Side-chain changes in a nanobody designed against a PilZ domain

The binder covered a surface made mostly of beta strands, with a few adjoining loops, on a bacterial PilZ domain-containing protein. Aromatic and aliphatic side chains lay there among charged ones. All structures and binding effects described here were computed, and none were measured.

Target sequence: MPTKVSESKQAHGQSTERRRGRRMNSRVPVRLEWDDAGGKRSSAEAHTRIINPYGCMVVLPHSLVLEQRVALTNLSTHSSNAAIIVWKGQSRPDGWEYGVELVAPEMDFWGLEL

Starting nanobody sequence: QVQLVESGGGLVQAGGSLRLSCAASGFTVSSHLMHWYRQAPGKEREWVAAIARGGDETHYADSVKGRFTISRDNAKNTVYLQMNSLKPEDTAVYYCNVKEFDIEDFLIAYWGQGTQVTVSS

This is the structural model for those sequences.
Amino acid sequence: MPTKVSESKQAHGQSTERRRGRRMNSRVPVRLEWDDAGGKRSSAEAHTRIINPYGCMVVLPHSLVLEQRVALTNLSTHSSNAAIIVWKGQSRPDGWEYGVELVAPEMDFWGLEL
Amino acid sequence: QVQLVESGGGLVQAGGSLRLSCAASGFTVSSHLMHWYRQAPGKEREWVAAIARGGDETHYADSVKGRFTISRDNAKNTVYLQMNSLKPEDTAVYYCNVKEFDIEDFLIAYWGQGTQVTVSS
């Protein structure tokens, strides 16, 4: 679980803007593609559980690691983007939940107004 | 608290070089995907470059490939953007950016105040 940043102090001119992305519980069909440990291309299809402008959450039956590079394709819009696994949840019967961050966020990657 | 402070901007002639710095506190730059963005007057903020957590992988917008290099110094908790062969269209406020994953709020973006780069012809 990532550490939440406190907003309580302003002692030295708080210059840093904290911005939440608009979070949506949305089932967008996606494909993730990556090179496995042996250098072979692997892929999985899933539906997102949450999206925002910066990324998504998915459940995959594959054990990926933090910093794993993936190609993320929105199967509804056919858009693709480089992405990175930035969070991995606990094991569950259907695999693991992953937080996925887009490397170069595009305003319309998800095909929705956010 | 997360803080990002950009510096190193200024006025430079076309063809010149600048190095921007982003001093970070409240988190470790080596454990995050770190970004530079820029915003020219009247335009939307545009992504420029990223450096992956391990520091062995960098990504660039097509408009800056071959001219800009993102790097970091983990001991100083600082990210850099070396800008060479600068053009007037590179004129913008440059922002450092990081996202933090939070299970309740998902990806939260943090932005510095920015540093102005002005490229004269």

Numbering runs sequentially along each chain and follows no antibody scheme. At the start, the nanobody's CDR1 loop lay against target Ile84, Glu101 and Val103, and CDR2 against target Glu67 and Arg69. CDR3 stretched from target Trp87 across Asn52 and Tyr54 to an arginine-rich segment near the N-terminus. Each mutant was made from, and compared with, the parent sequence, meaning the best design up to that point.

The first mutant combined Leu33Met in CDR1 with Leu107Pro in CDR3, and it was predicted to bind far worse. Binder Leu33 had rested on target Ile84, Glu101 and Val103. Binder Leu107 had touched target Tyr54 and Glu101 while its backbone hydrogen-bonded to target Asn52. Proline restricts the backbone and might have strained this loop, but the mutant had no reliable placement, and neither swap could be singled out.

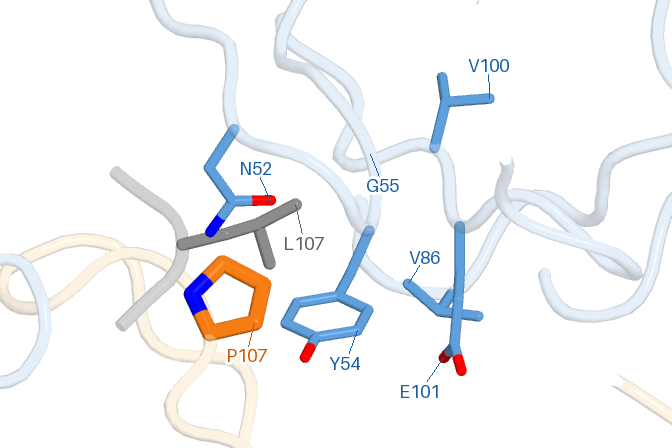
Leu107Pro near target Asn52, Tyr54 and Glu101, with the old side chain gray, the new one orange and target residues blue. The close-ups each come from a single predicted structure, whose polar contacts are dashed; only those that persist from model to model count as bonds in the text.

With Phe106Ser and Leu107Glu in CDR3, predicted affinity was far lower. Binder Phe106 had covered target Ile50, Asn52, Gly55, Cys56 and Met57. No dependable complex emerged to show the new contacts. One possible cause was repulsion, since the new glutamate replaced a leucine that lay against target Glu101.

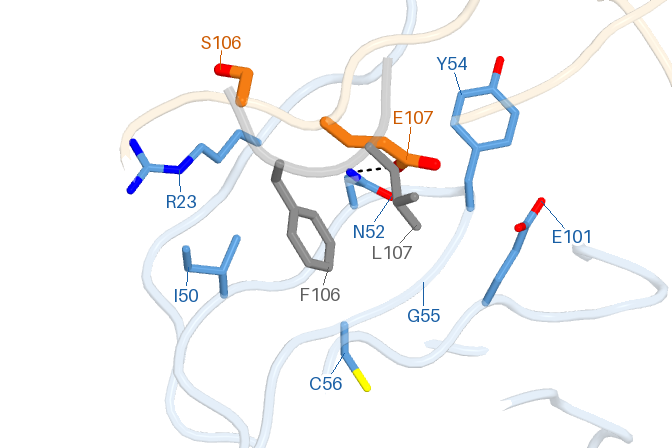
Phe106Ser and Leu107Glu near target Ile50, Asn52, Tyr54 and Glu101.

The next mutant carried Leu33Met, Glu57Asp in CDR2 and Phe106Gly, and the calculation favored it. Binder Met33 stayed on target Ile84 and Glu101, the shorter Asp57 kept the salt bridge to target Arg69, and Gly106 only grazed target Ile50 and Asn52. The nanobody shifted, giving up polar bonds to target Arg18. In exchange, its framework Trp47 hydrogen-bonded to the backbone of target Val103, and its Arg53 formed a salt bridge with target Glu67. Removing the ring may have let the binder settle differently, although no swap was tested alone. This mutant became the parent sequence.

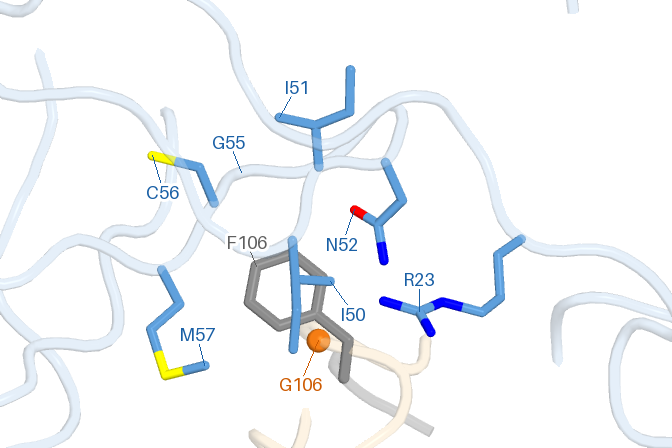
Phe106Gly near target Ile50, Asn52, Cys56 and Met57.

Leu107Pro, made alone on this background, was expected to enhance affinity. Binder Pro107 retained the backbone hydrogen bond to target Asn52 and the packing on target Tyr54 and Gly55, but left target Glu101 as the binder shifted again. Its ring probably held the loop in a suitable shape. The first mutant had also contained Met33 and Pro107, so context mattered: perhaps proline needed the flexible Gly106 beside it, though binder position 57 differed too. Pro107 was carried forward.

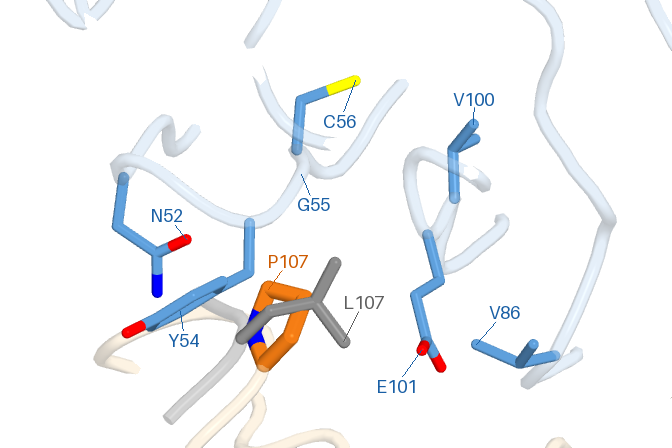
Leu107Pro near target Asn52, Tyr54, Gly55 and Glu101.

Lys99Tyr, Ile103Val and Glu104Phe, all in CDR3, made the nanobody far less likely to bind, by the model. Binder Lys99 had lain on target Tyr54 and formed a salt bridge with target Glu101, which a neutral tyrosine could not supply. Binder Ile103 had touched target Trp87, and Glu104 had hardly reached target Ile50. The lost charge was a plausible cause, but the mutant's position was too uncertain to confirm it.

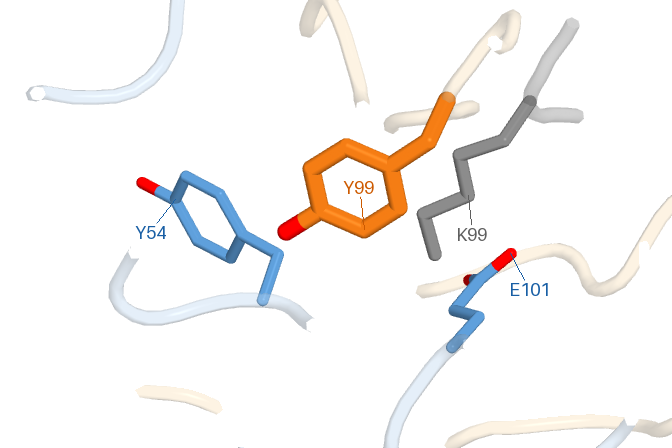
Lys99Tyr near target Tyr54 and Glu101.

Pairing Asp57Gln with Ile103Leu was expected to reduce affinity. Binder Gln57 still touched target Arg69 but had no charge for a salt bridge, while Leu103 met target Trp87 as isoleucine had. The missing ion pair seemed the likelier explanation, although the leucine and an accompanying shift of the binder may have contributed.

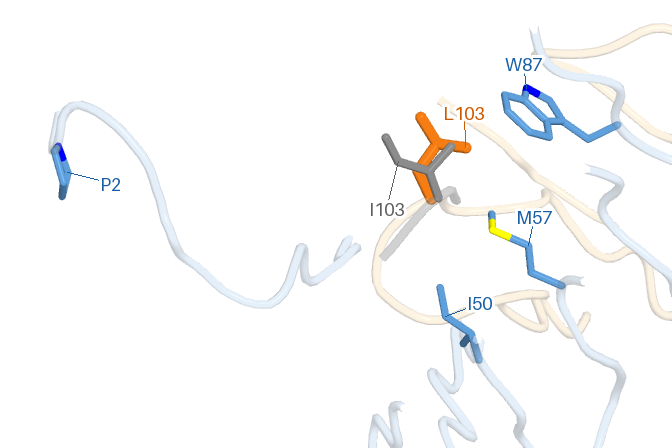
Ile103Leu near target Ile50, Met57 and Trp87.

A mutant with Ile103Pro and Glu104Arg was predicted to bind better. Binder Pro103 took over the contact with target Trp87, and Arg104, like the glutamate, only brushed target Ile50. These contacts did not explain the gain. Proline often stacks well on aromatic rings and may also have stiffened CDR3, but the charge reversal could have mattered as well. Both swaps entered the parent sequence.

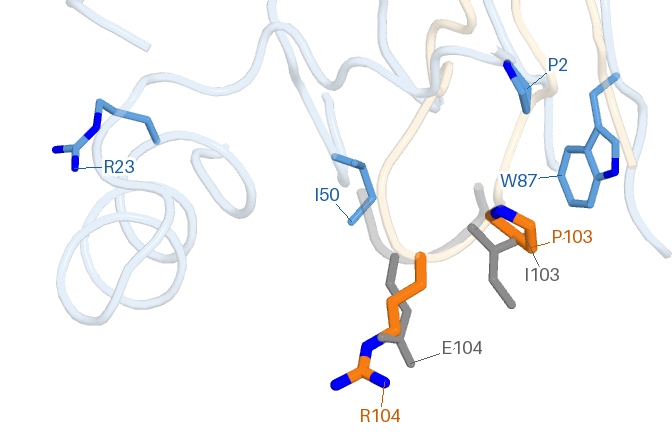
Ile103Pro and Glu104Arg near target Arg23, Ile50 and Trp87.

The calculation strongly disfavored Met33Asp together with the CDR3 swaps Asp105Asn and Ala109Asn. Binder Met33 had occupied a spot among target Ile84, Val103 and Glu101, where an aspartate would face both nonpolar groups and a like charge. Binder Asp105 had bonded to target Asn52 through its backbone, and Ala109 had touched target Tyr54. The aspartate was the most obvious chemical mismatch, though no trustworthy structure was obtained to check this.

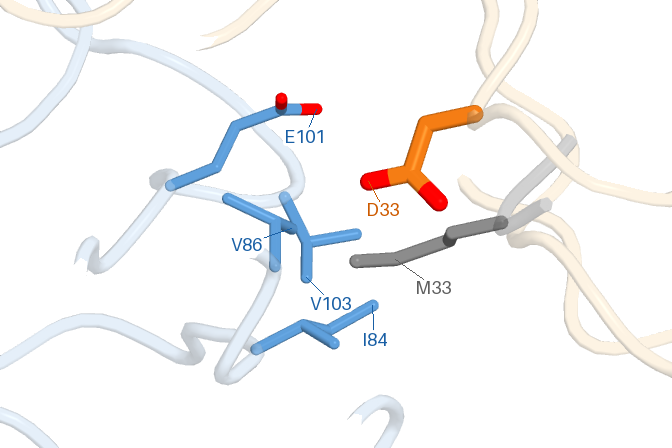
Met33Asp near target Ile84, Glu101 and Val103.

Predicted affinity was much lower for Gly106Ser, Pro107Ser and Tyr110Val in CDR3, and the model found no convincing complex. Binder Gly106 had barely met the target, and Tyr110 no longer had a lasting contact, whereas Pro107 had sat against target Asn52, Tyr54 and Gly55. Replacing both glycine and proline may have changed the loop's preferred shape. Both mutants with Ser106 had now fared badly, each with other swaps present.

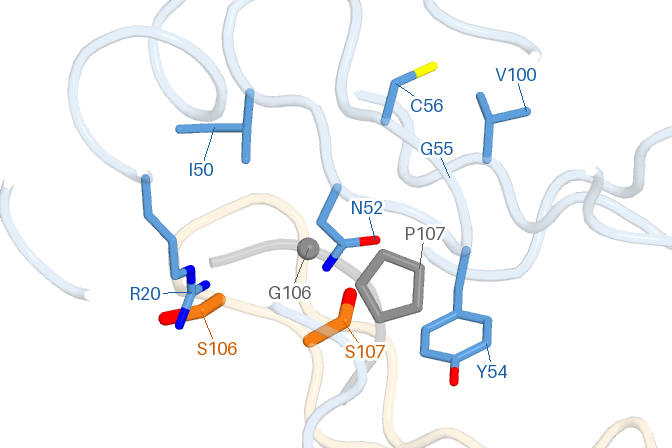
Gly106Ser and Pro107Ser, laid onto the parent sequence's pose, near target Ile50, Asn52, Tyr54 and Gly55.

Ala52Gly in CDR2, combined with Pro107Leu, left the nanobody less likely to bind, by the model. Binder Gly52 lost the alanine's faint contact with target Glu67. Binder Leu107 kept the proline's contacts and also reached target Glu101. Elsewhere, binder Arg53 lost its packing on target Leu66 and its salt bridge to target Glu67, and binder Phe101 left target Cys56. Either swap could have loosened its loop.

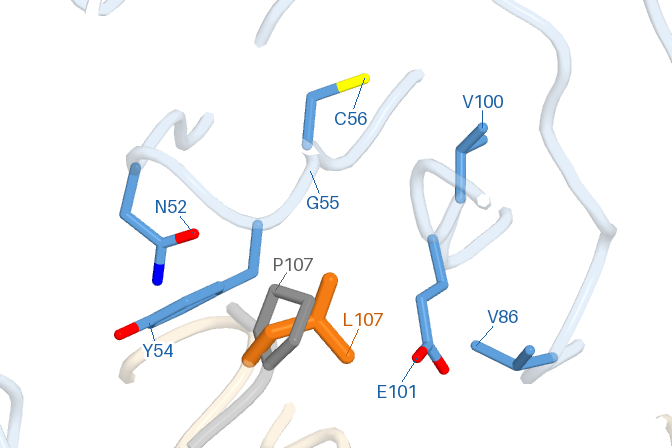
Pro107Leu near target Asn52, Tyr54, Gly55 and Glu101.

Ala52Leu with Lys99Trp was predicted to bind far worse. Both swaps added bulk, one where binder Ala52 had skimmed target Glu67 and the other where binder Lys99 had met target Tyr54 and Glu101. The mutant could not be placed with confidence. As with tyrosine earlier, an aromatic ring at binder position 99 removed the charge that paired with target Glu101, although crowding by the leucine was also possible.

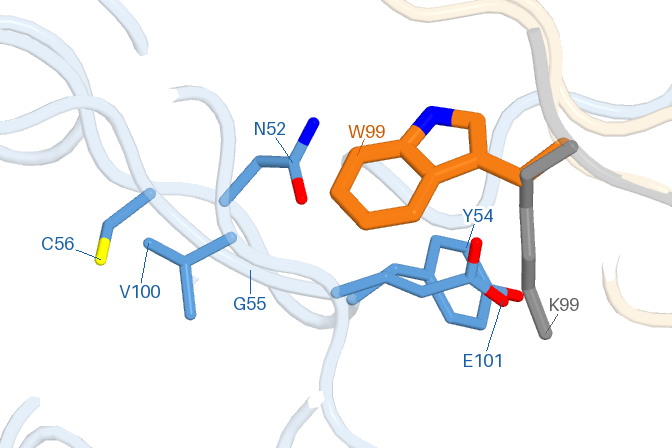
Lys99Trp, laid onto the parent sequence's pose, near target Asn52, Tyr54 and Glu101.

Pro107Leu by itself was disfavored by the calculation. The leucine again added a contact with target Glu101, but binder Phe101 came away from target Cys56 and Val86, and binder Arg53 from target Leu66. This swap therefore sufficed for a predicted loss without Ala52Gly. The proline's value appeared to lie in positioning other residues.

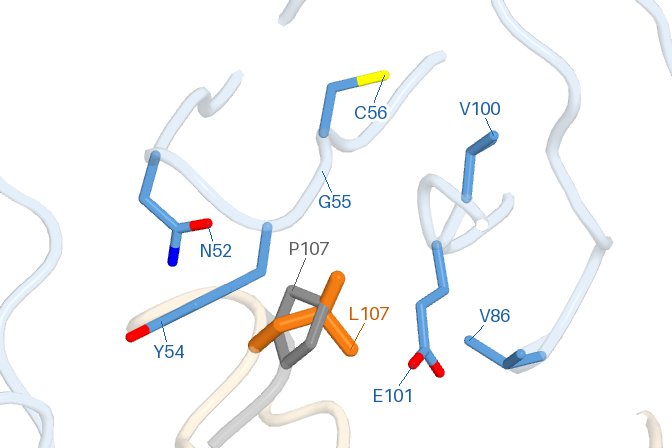
Pro107Leu near target Asn52, Tyr54, Cys56, Val86 and Glu101.

The combination of Asp57Tyr, Lys99Arg and Pro107Asn gave a lower predicted affinity. Binder Tyr57 spread over target Arg69, Ile84 and Val103 but formed no salt bridge. Binder Arg99 preserved the ion pair with target Glu101 and added a hydrogen bond to the backbone of target Leu102, and Asn107 made one to the backbone of target Val100. Meanwhile binder Phe101 lost target Cys56, and Asp105 lost its backbone bond to target Asn52. The new interactions apparently did not make up for those given away.

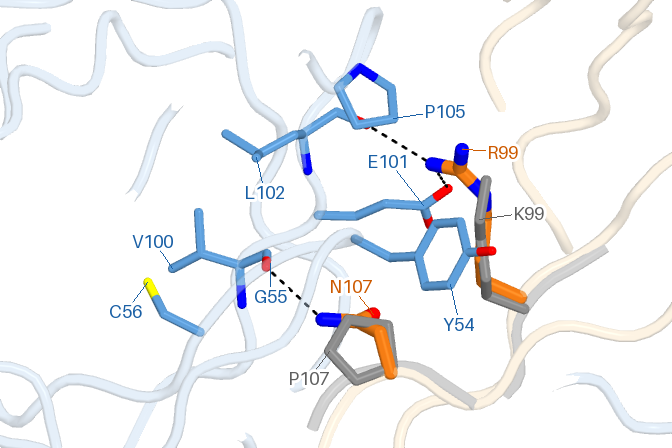
Lys99Arg and Pro107Asn near target Tyr54, Val100, Glu101 and Leu102.

Ala50Lys in CDR2, Phe101Ile and Tyr110Glu were together expected to reduce affinity sharply, and no settled binding position was found. Binder Phe101 had spanned target Cys56, Met57, Val86, Trp87 and Gly99, a largely nonpolar patch that a smaller, branched isoleucine would probably cover less well. Lysine also put a long, charged side chain where binder Ala50 had just reached target Val103. Binder Tyr110 had no regular partner. The separate effects remained unknown.

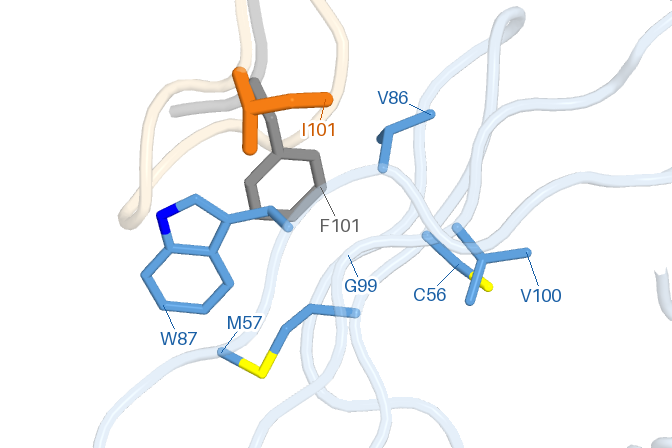
Phe101Ile, laid onto the parent sequence's pose, near target Cys56, Met57, Val86 and Trp87.

On its own, Pro107Asn was predicted to bind worse. Binder Asn107 kept the bond to target Asn52 and gained one to the backbone of target Val100. New backbone bonds formed with target Thr16 and Arg23, but binder Arg45 came near the like-charged target Arg19. Once more, binder Phe101 lost target Cys56 and Asp105 lost target Asn52. Leucine and asparagine had both disturbed Phe101, which suggested that proline helped organize the loop.

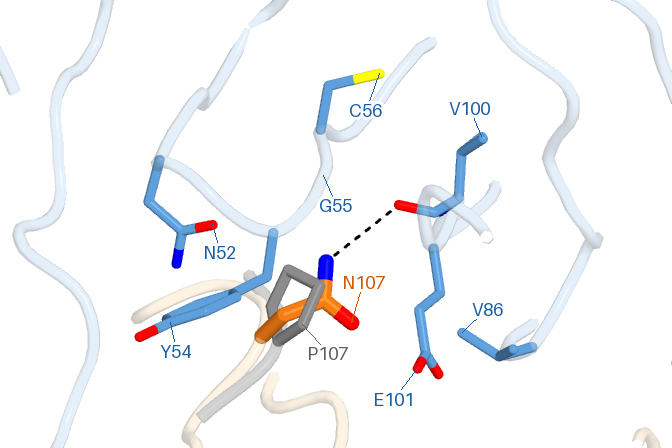
Pro107Asn, with the parent binder laid onto the new pose, near target Asn52, Tyr54 and Val100.

Gly54Ser in CDR2 left predicted affinity essentially unchanged. Binder Ser54, like the glycine, lay at the fringe of target Glu67, and binder Asp57 lost its packing on target Arg69 while keeping the salt bridge. This edge position seemed to have room for a small side chain. The parent sequence kept glycine.

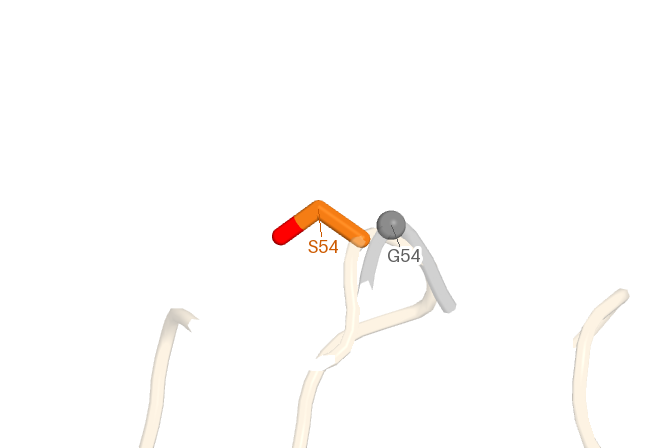
Gly54Ser, with no target residue close enough to be drawn.

Ala50Leu was disfavored by the calculation. Binder Leu50 made only glancing contact with target Ile84 and Val103, and the nanobody moved. Its Trp47 lost the hydrogen bond to the backbone of target Val103, its His59 slid from that valine to target Arg69, and its Asp57 no longer packed on the arginine. The extra bulk probably displaced useful neighbors, which would also fit the earlier result with lysine here.

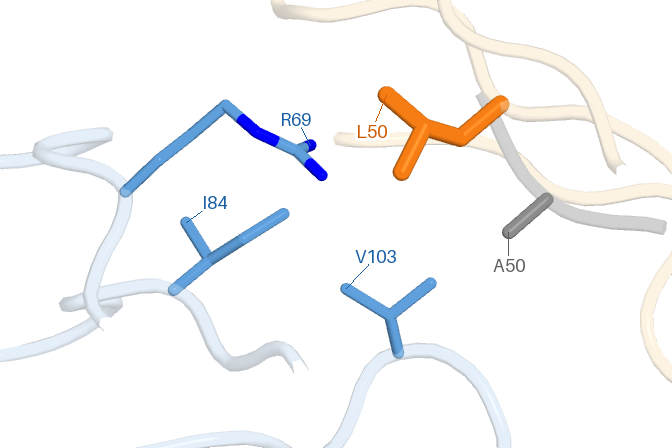
Ala50Leu near target Arg69, Ile84 and Val103.

The best design overall was the parent sequence established by Ile103Pro and Glu104Arg, which also carried Leu33Met, Glu57Asp, Phe106Gly and Leu107Pro. It was predicted to bind far better than the starting nanobody, and its interface was modelled with confidence.

Final nanobody sequence: QVQLVESGGGLVQAGGSLRLSCAASGFTVSSHMMHWYRQAPGKEREWVAAIARGGDDTHYADSVKGRFTISRDNAKNTVYLQMNSLKPEDTAVYYCNVKEFDPRDGPIAYWGQGTQVTVSS

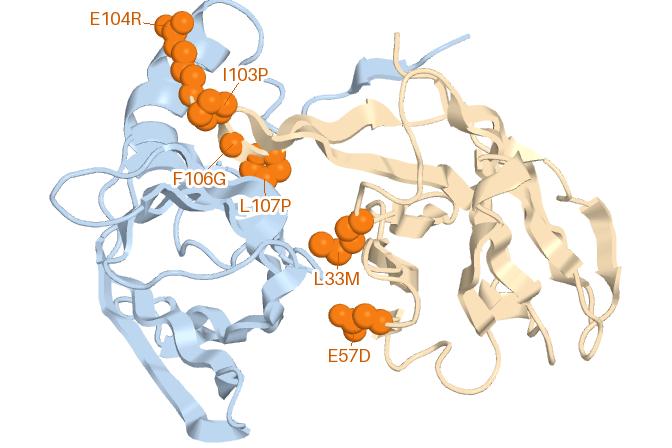
The whole final complex, with the target pale blue, the binder pale orange and the side chains that differ from the start as orange spheres.

The predictions favored a binder that covered the target's nonpolar patches and matched the charges beside them. Binder Phe101 supplied an aromatic ring for the patch around target Met57, Val86 and Trp87, with Pro103 also against the tryptophan. Binder Met33, Trp47 and His59 gathered around target Val103. Binder Lys99 and His35 gave target Glu101 a positive charge and a hydrogen bond, while binder Arg53 and Asp57 offered opposite charges to target Glu67 and Arg69. At target Asn52 and Tyr54, the calculation preferred backbone hydrogen bonds from a loop containing Gly106 and Pro107.

The clearest things to avoid, according to single swaps, were replacing that Pro107 and enlarging binder Ala50. Combined swaps argued less directly against acidic side chains near target Glu101, aromatic rings at binder position 99, a neutral residue at 57 and isoleucine at 101. Throughout, an added contact counted for little in the predictions when it came at the expense of established ones.